User: Which surface of the target does the binder cover?

Model: A patch of loops and short stretches of strand on a PemK/MazF family toxin of a type II toxin-antitoxin system, from Verrucomicrobiota. The structures and binding changes here all come from computation, not measurement.

User: The target is: MNQWDIVSWQPPGWPEPHPAVIVSHPGRAANKPDVEVILCSTKRAGWKAEAHEVILDEADGLDWPTLCKCDLIYAVSRKALGAKRGHVSDQRKGPLARTLLAAHGWAAWM

The starting minibinder, 89 residues long, is: MSEARRELREARRRYERMTDPEEKFRFFIDFMERMRRILPDTPEARRIQRAGDHVARIVAGESDDGPFDDEDKLAMIDELLERLERLLF

Structure prediction before any mutation:
């Protein structure tokens, strides 16, 4: 698995899988049994992304405009991750990284 | 290809005459099942089919993304039908 891969993940107790973006360091994503992900959900027509959300779409390999919710990072076993759905485009890596830092209050310490 | 074009045109005509959201939702779910059998086997068509299947799950109330009200569901159907139009015509 690679940093910025978009994979299928069904959180425990949820009725269906969701896209999840691998945000871990490349070394962890490639080599460790657990990886860190952020969850995505379907974007409604007309929805304006909130401060903690980044929109991903067909440019990132997703089937529908999708909100990537940067305010909660999940630690998950790589064995719980399903099929690769896509990969975050180069255009979107910067916005995701900045939104992750901001959503967790980390940008204040940069 | 021509079977998919005819199916889309007929489906849009029938859909536009419907007024009941629940009838529209059931119609769309069945429509996407029919399209799976007749869309061309190309990467673009497969992507649109996956998007349509996603919308079908939402309108069936089978998505955890919710809540989606009827207006949300209808807008998603309309957007999907437009994507199919662009694919086929």
């Amino acid at each position: 698995m690679n940093q910025w891969d978009i994979v299928s993940w069904q959180p425990p107790g949820w009725p269906e899988p969701h896209p999840a973006v691998i945000v871990s360091h490349p070394g962890r994503a490639a080599n460790k049994p657990d990886v860190e992900v952020i969850l995505c959900s379907t974007k409604r027509a007309g929805w304006k992304a909130e401060a903690h959300e980044v929109i991903l779409d067909e440019a990132d390999g997703l089937d529908w405009p999708t909100l990537c919710k940067c305010d909660l990072i999940y630690a998950v076993s790589r064995k719980a991750l399903g099929a690769k759905r896509g990969h975050v485009s180069d255009q979107r890596k910067g916005p995701l990284a900045r939104t992750l830092l901001a959503a967790h209050g980390w940008a204040a310490w940069m | 290809m021509s079977e998919a074009r005819r199916e889309l045109r007929e489906a849009r005509r029938r859909y536009e005459r419907m007024t009941d959201p629940e009838e529209k939702f059931r119609f769309f779910i069945d429509f996407m099942e029919r399209m799976r059998r007749i869309l061309p086997d190309t990467p673009e068509a497969r992507r649109i089919q996956r998007a349509g299947d996603h919308v079908a799950r939402i309108v069936a109330g089978e998505s955890d993304d919710g809540p989606f009200d009827d207006e949300d569901k209808l807008a998603m159907i309309d957007e999907l039908l437009e994507r199919l139009e662009r694919l086929l015509f």

In the binder's helix 3, Arg50 forms a salt bridge with target Asp63. Is R50N predicted to be stronger, weaker or unchanged?

Model: About unchanged, so the starting design stays. Asn50 still rests against Asp63, suggesting the charge pairing is dispensable.

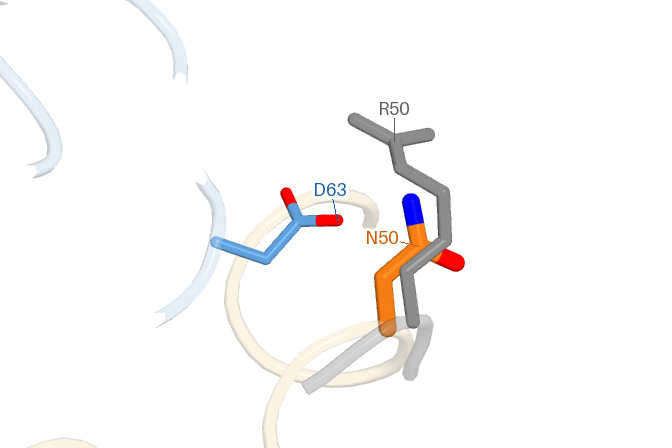
R50N beside target Asp63, with the old side chain gray, the new one orange and target residues blue. Dashes in these pictures mark polar contacts in a single prediction; the text counts only contacts that most of the models share.

User: Binder loop residue Asp65 hydrogen-bonds to target His18 and Thr42 and touches Ser41. What does D65E do to predicted affinity?

Model: It raises it greatly, giving the best design so far. Glu65 keeps the Thr42 bonds, packs against His18 and adds a backbone hydrogen bond to target Arg44. The extra methylene probably lets the acid reach Thr42 from a better loop position.

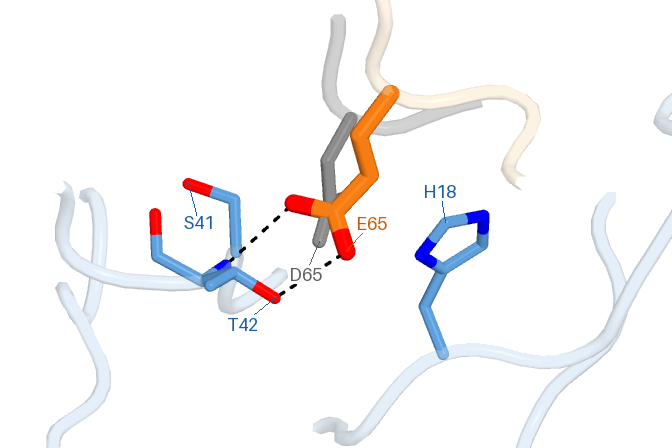
D65E with target His18, Ser41 and Thr42.

User: Take that Glu65 and the binder's Glu79, which lies against target Trp64 from helix 4. Should E65N with E79L keep, gain or lose binding?

Model: It is predicted to lose heavily, with no reliable bound structure. Shorter, neutral asparagine may miss Thr42, but either replacement could be responsible.

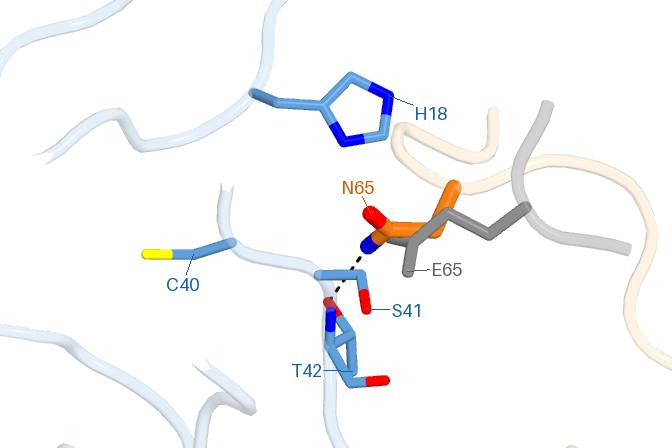
E65N with target His18, Ser41 and Thr42.

User: Does E79K alone, at that Trp64 contact, bind more tightly than the best design so far?

Model: No, predicted binding is far weaker. Lys79 gains a salt bridge to target Glu58, but binder Arg47 and Arg50 lose packing on target Glu58 and Asp63. Another positive charge may unsettle these arginines.

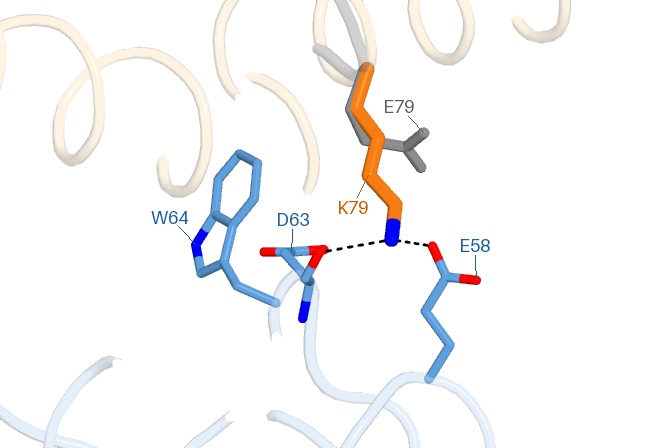
E79K with target Glu58, Asp63 and Trp64, the old binder overlaid on the new pose.

User: Binder Arg50 pairs with target Asp63, and loop residue Phe68 covers target Thr42 and Arg44. What is expected of R50K with F68D?

Model: Binding is likely much impaired, and no dependable complex emerges. Since position 50 accepted asparagine, trading the aromatic ring for an acid is the likelier cause, though it is not tested alone.

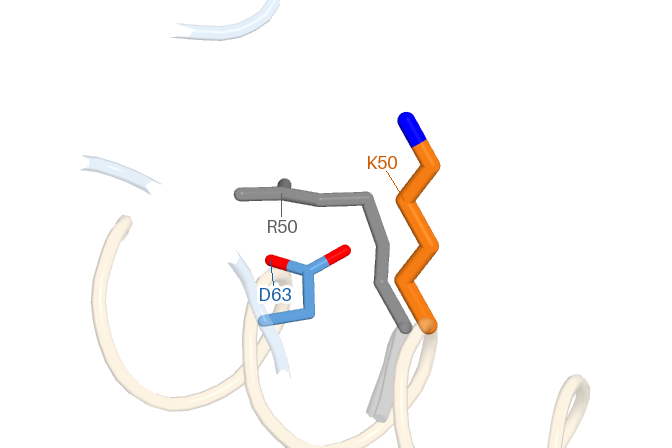
R50K near target Asp63.

User: In the binder's loop, Ser63 grazes target Glu16, while Asp64 touches target Pro15 and hydrogen-bonds to Glu16 and His18. Are S63H and D64R tolerated together?

Model: No, predicted affinity falls sharply, and the binder's placement becomes uncertain. Arginine might seem suited to Glu16, but these larger side chains may not fit the snug loop.

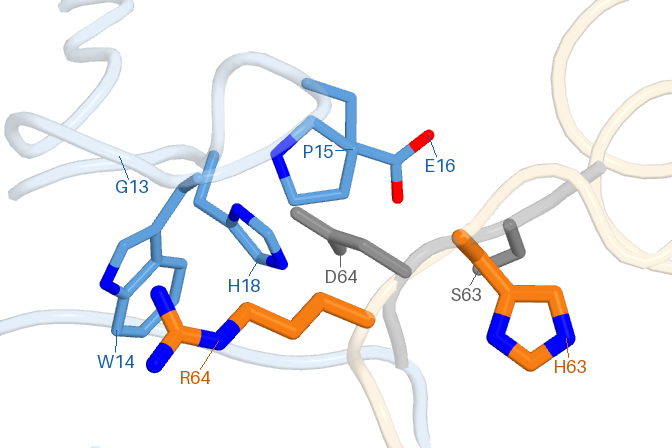
S63H and D64R with target Pro15, Glu16 and His18.

User: Binder Arg47, in helix 3, leans on target Glu58 and Asp63. Is R47Y stronger, weaker or unchanged?

Model: Much weaker in the prediction, with no trustworthy docking. That acidic patch probably prefers a flexible positive side chain to a neutral ring.

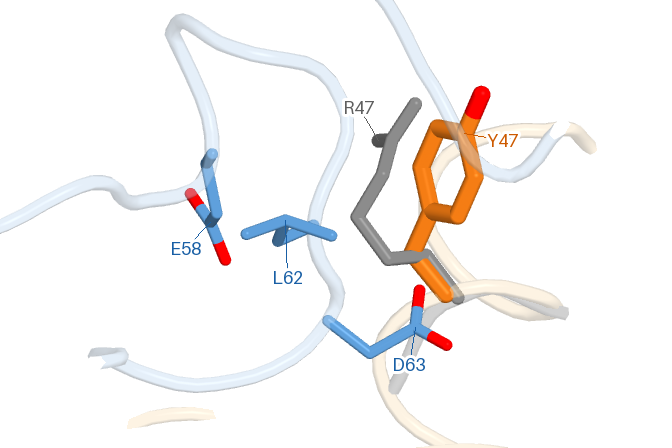
R47Y overlaid on the earlier pose, with target Glu58, Leu62 and Asp63.

User: Back to binder Glu79, against target Trp64. What does E79R do to affinity?

Model: It reduces predicted affinity. Arg79 touches target Trp64 and Pro65, but binder Arg47 again leaves Glu58. As with lysine, reversing the charge seems to disturb neighboring contacts.

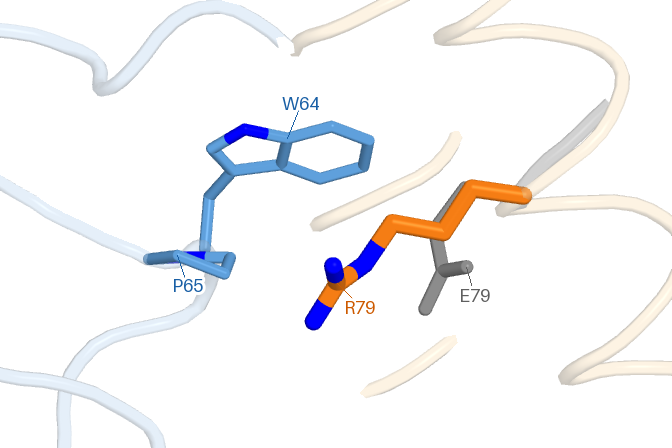
E79R with target Trp64 and Pro65.

User: Binder Asp64 bonds to target His18, and Glu65 to target Thr42. Would D64A with E65D keep, gain or lose binding?

Model: A large loss is expected, with no convincing bound arrangement. Alanine cannot make the His18 bond and aspartate undoes the earlier gain, so both probably contribute.

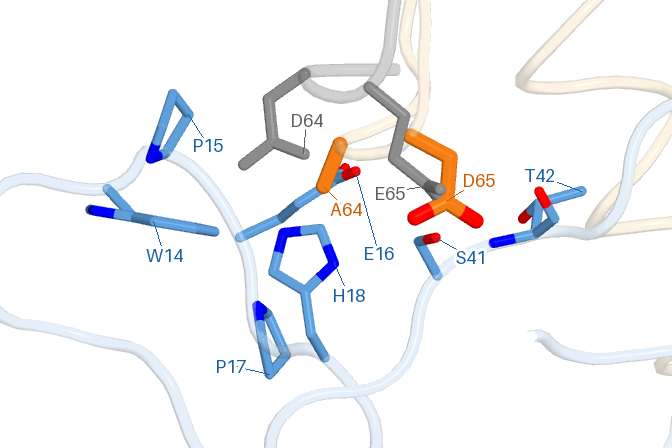
D64A and E65D overlaid on the earlier pose, with target Glu16, His18 and Thr42.

User: Binder Ala51, in helix 3, touches target Asp63, and Met76, in helix 4, touches target Trp64. Does A51I with M76F bind more tightly?

Model: Yes, it is predicted to, and becomes the best design so far. Ile51 stays on Asp63, Phe76 settles on target Thr42, and binder Arg47 gains salt bridges to target Glu58 and Asp63. Larger hydrophobic side chains may fill the interface better, though neither can be credited alone.

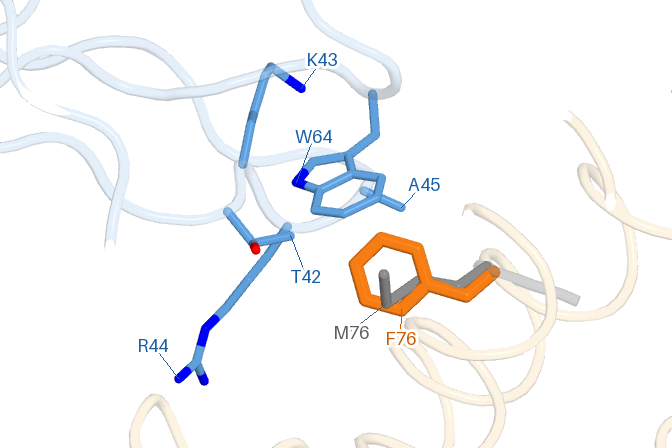
M76F with target Thr42, Arg44 and Trp64.

User: Binder Phe68 now rests on target Arg44, and Arg83, in helix 4, pairs with target Glu58. What is the expected result of F68L with R83H?

Model: Much poorer binding, without a credible modelled complex. Leucine lacks a flat face for Arg44, and histidine is shorter than arginine and mostly uncharged. Either could matter.

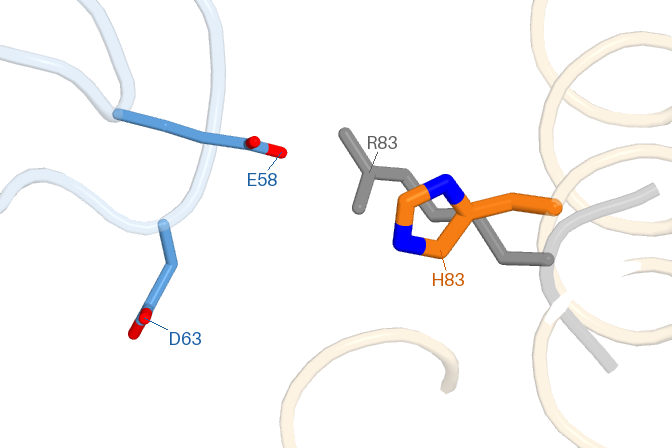
R83H overlaid on the earlier pose, with target Glu58 and Asp63.

User: Binder Ile51 sits on target Asp63. Is I51Y tolerated?

Model: Yes, and predicted affinity improves, making this the best design so far. Tyr51 reaches target Trp64 and Pro65, whose rings plausibly suit an aromatic partner. Binder Arg47 loses its salt bridges, while Arg57 gains one with target Glu16.

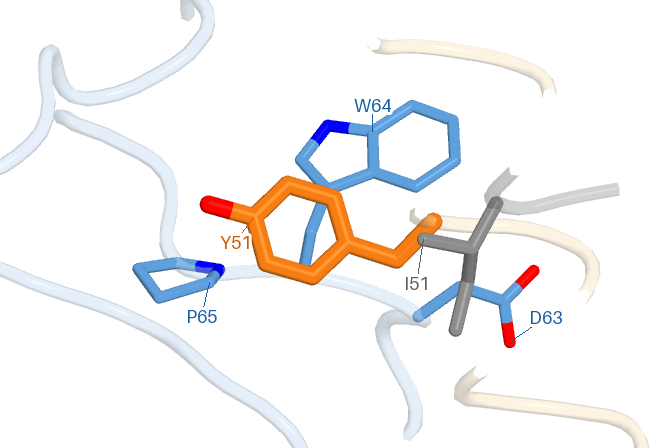
I51Y with target Asp63, Trp64 and Pro65.

User: In helix 4, binder Asp72 and Arg83 form salt bridges with target Arg44 and Glu58, respectively. Is D72Q with R83F stronger, weaker or unchanged?

Model: Essentially unchanged in the prediction, so it is not carried forward. Gln72 hydrogen-bonds to Arg44 and touches target Trp47, while Phe83 finds no lasting contact. Both bridges seem dispensable, unless gains and losses cancel.

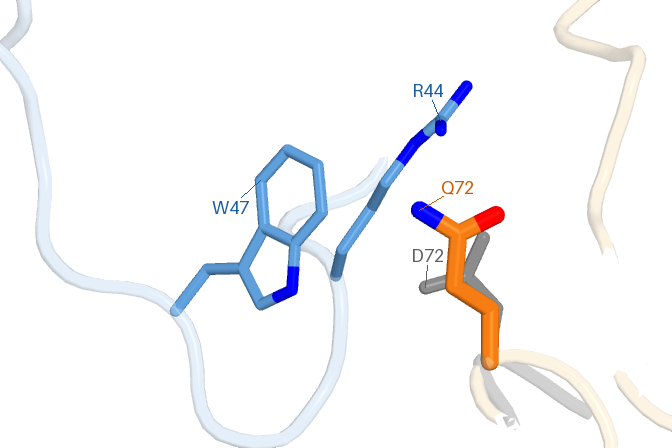
D72Q with target Arg44 and Trp47.

User: Binder Asp64 hydrogen-bonds to target His18 and the Glu16 backbone. What does D64E do to affinity?

Model: It lowers predicted affinity. Glu64 keeps its packing and main-chain bond, but the side-chain hydrogen bonds disappear. This spot apparently needs aspartate's shorter reach.

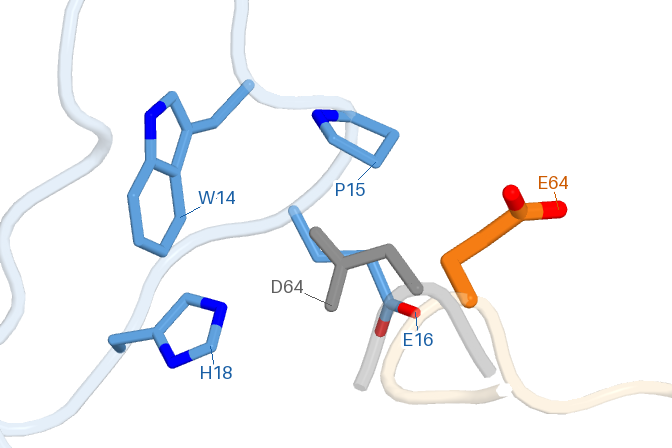
D64E with target Pro15, Glu16 and His18.

User: Binder loop residue Pro67 bonds through its backbone to target Arg44. Should P67L keep, gain or lose binding?

Model: It is expected to lose a great deal. The bond survives, so the contacts don't explain it. Proline's rigidity may hold the loop in shape.

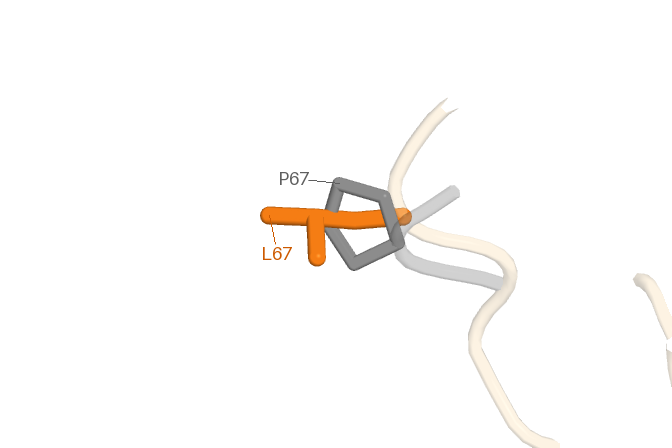
P67L, with no target residue close enough to draw.

User: Binder Glu65 contacts target His18, Ser41 and Thr42, and Phe68 lies on target Arg44. Does E65Y with F68V bind more tightly?

Model: No, modelled binding is far weaker. Tyr65 bonds to Arg44 and the Thr42 backbone but leaves His18 and Ser41, and Val68 loses steady contact. Both changes may loosen the loop's hold.

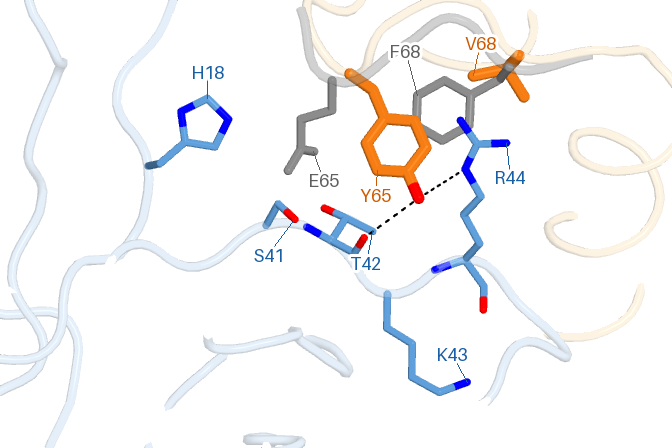
E65Y and F68V with target His18, Ser41, Thr42 and Arg44.

User: With binder Glu65 bonded to target Thr42 and Pro67 to target Arg44, what is expected of E65K with P67M?

Model: Binding is likely much impaired. Met67 keeps the backbone bond, but Lys65 abandons Thr42 for target Pro15, and binder Asp64 loses its bonds to target Glu16. Charge reversal and a more flexible loop could each contribute.

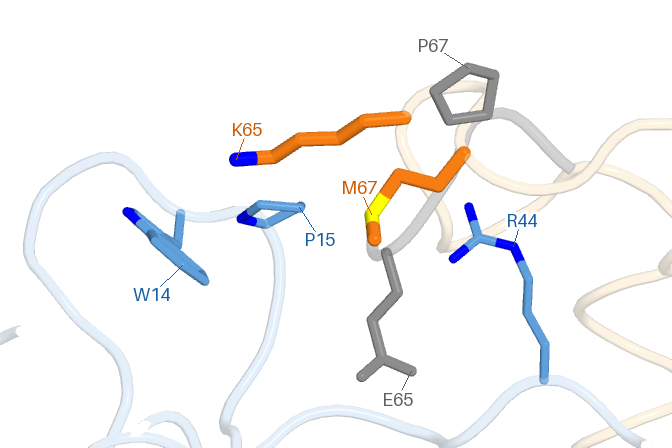
E65K and P67M with target Trp14, Pro15 and Arg44, the old binder overlaid on the new pose.

User: Which design is best overall?

Model: The one carrying D65E, M76F and A51Y, the last reached through isoleucine. It is predicted to bind far better than the start, with a confidently modelled interface.

Its sequence is: MSEARRELREARRRYERMTDPEEKFRFFIDFMERMRRILPDTPEARRIQRYGDHVARIVAGESDEGPFDDEDKLAFIDELLERLERLLF

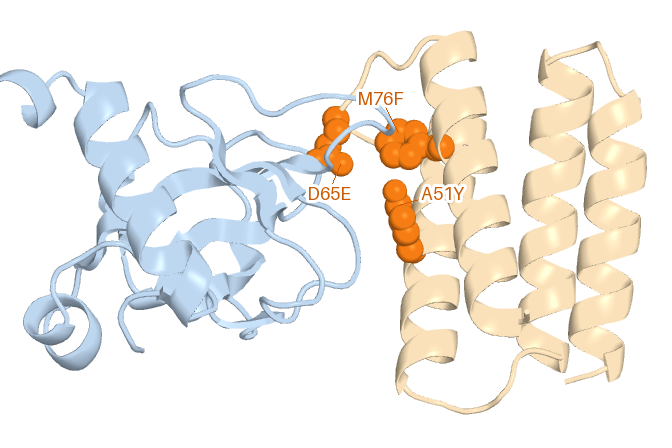
The final complex, with the target pale blue, the binder pale orange and changed side chains as orange spheres.

User: So what does this target want from a binder?

Model: The predictions favor a binder loop with short Asp64 against target Glu16 and His18, longer Glu65 against target Thr42, rigid Pro67, and probably aromatic Phe68 on target Arg44. On the binder's helices, they favor Tyr51 over target Trp64 and Pro65, Arg47 beside target Glu58 and Asp63, and possibly Phe76 across target Thr42 to Arg44. Binder positions 50, 72 and 83 look more forgiving. They argue against a positive charge at binder position 79, replacing Arg47 with tyrosine, changing the loop acids' length or charge, and giving up its proline.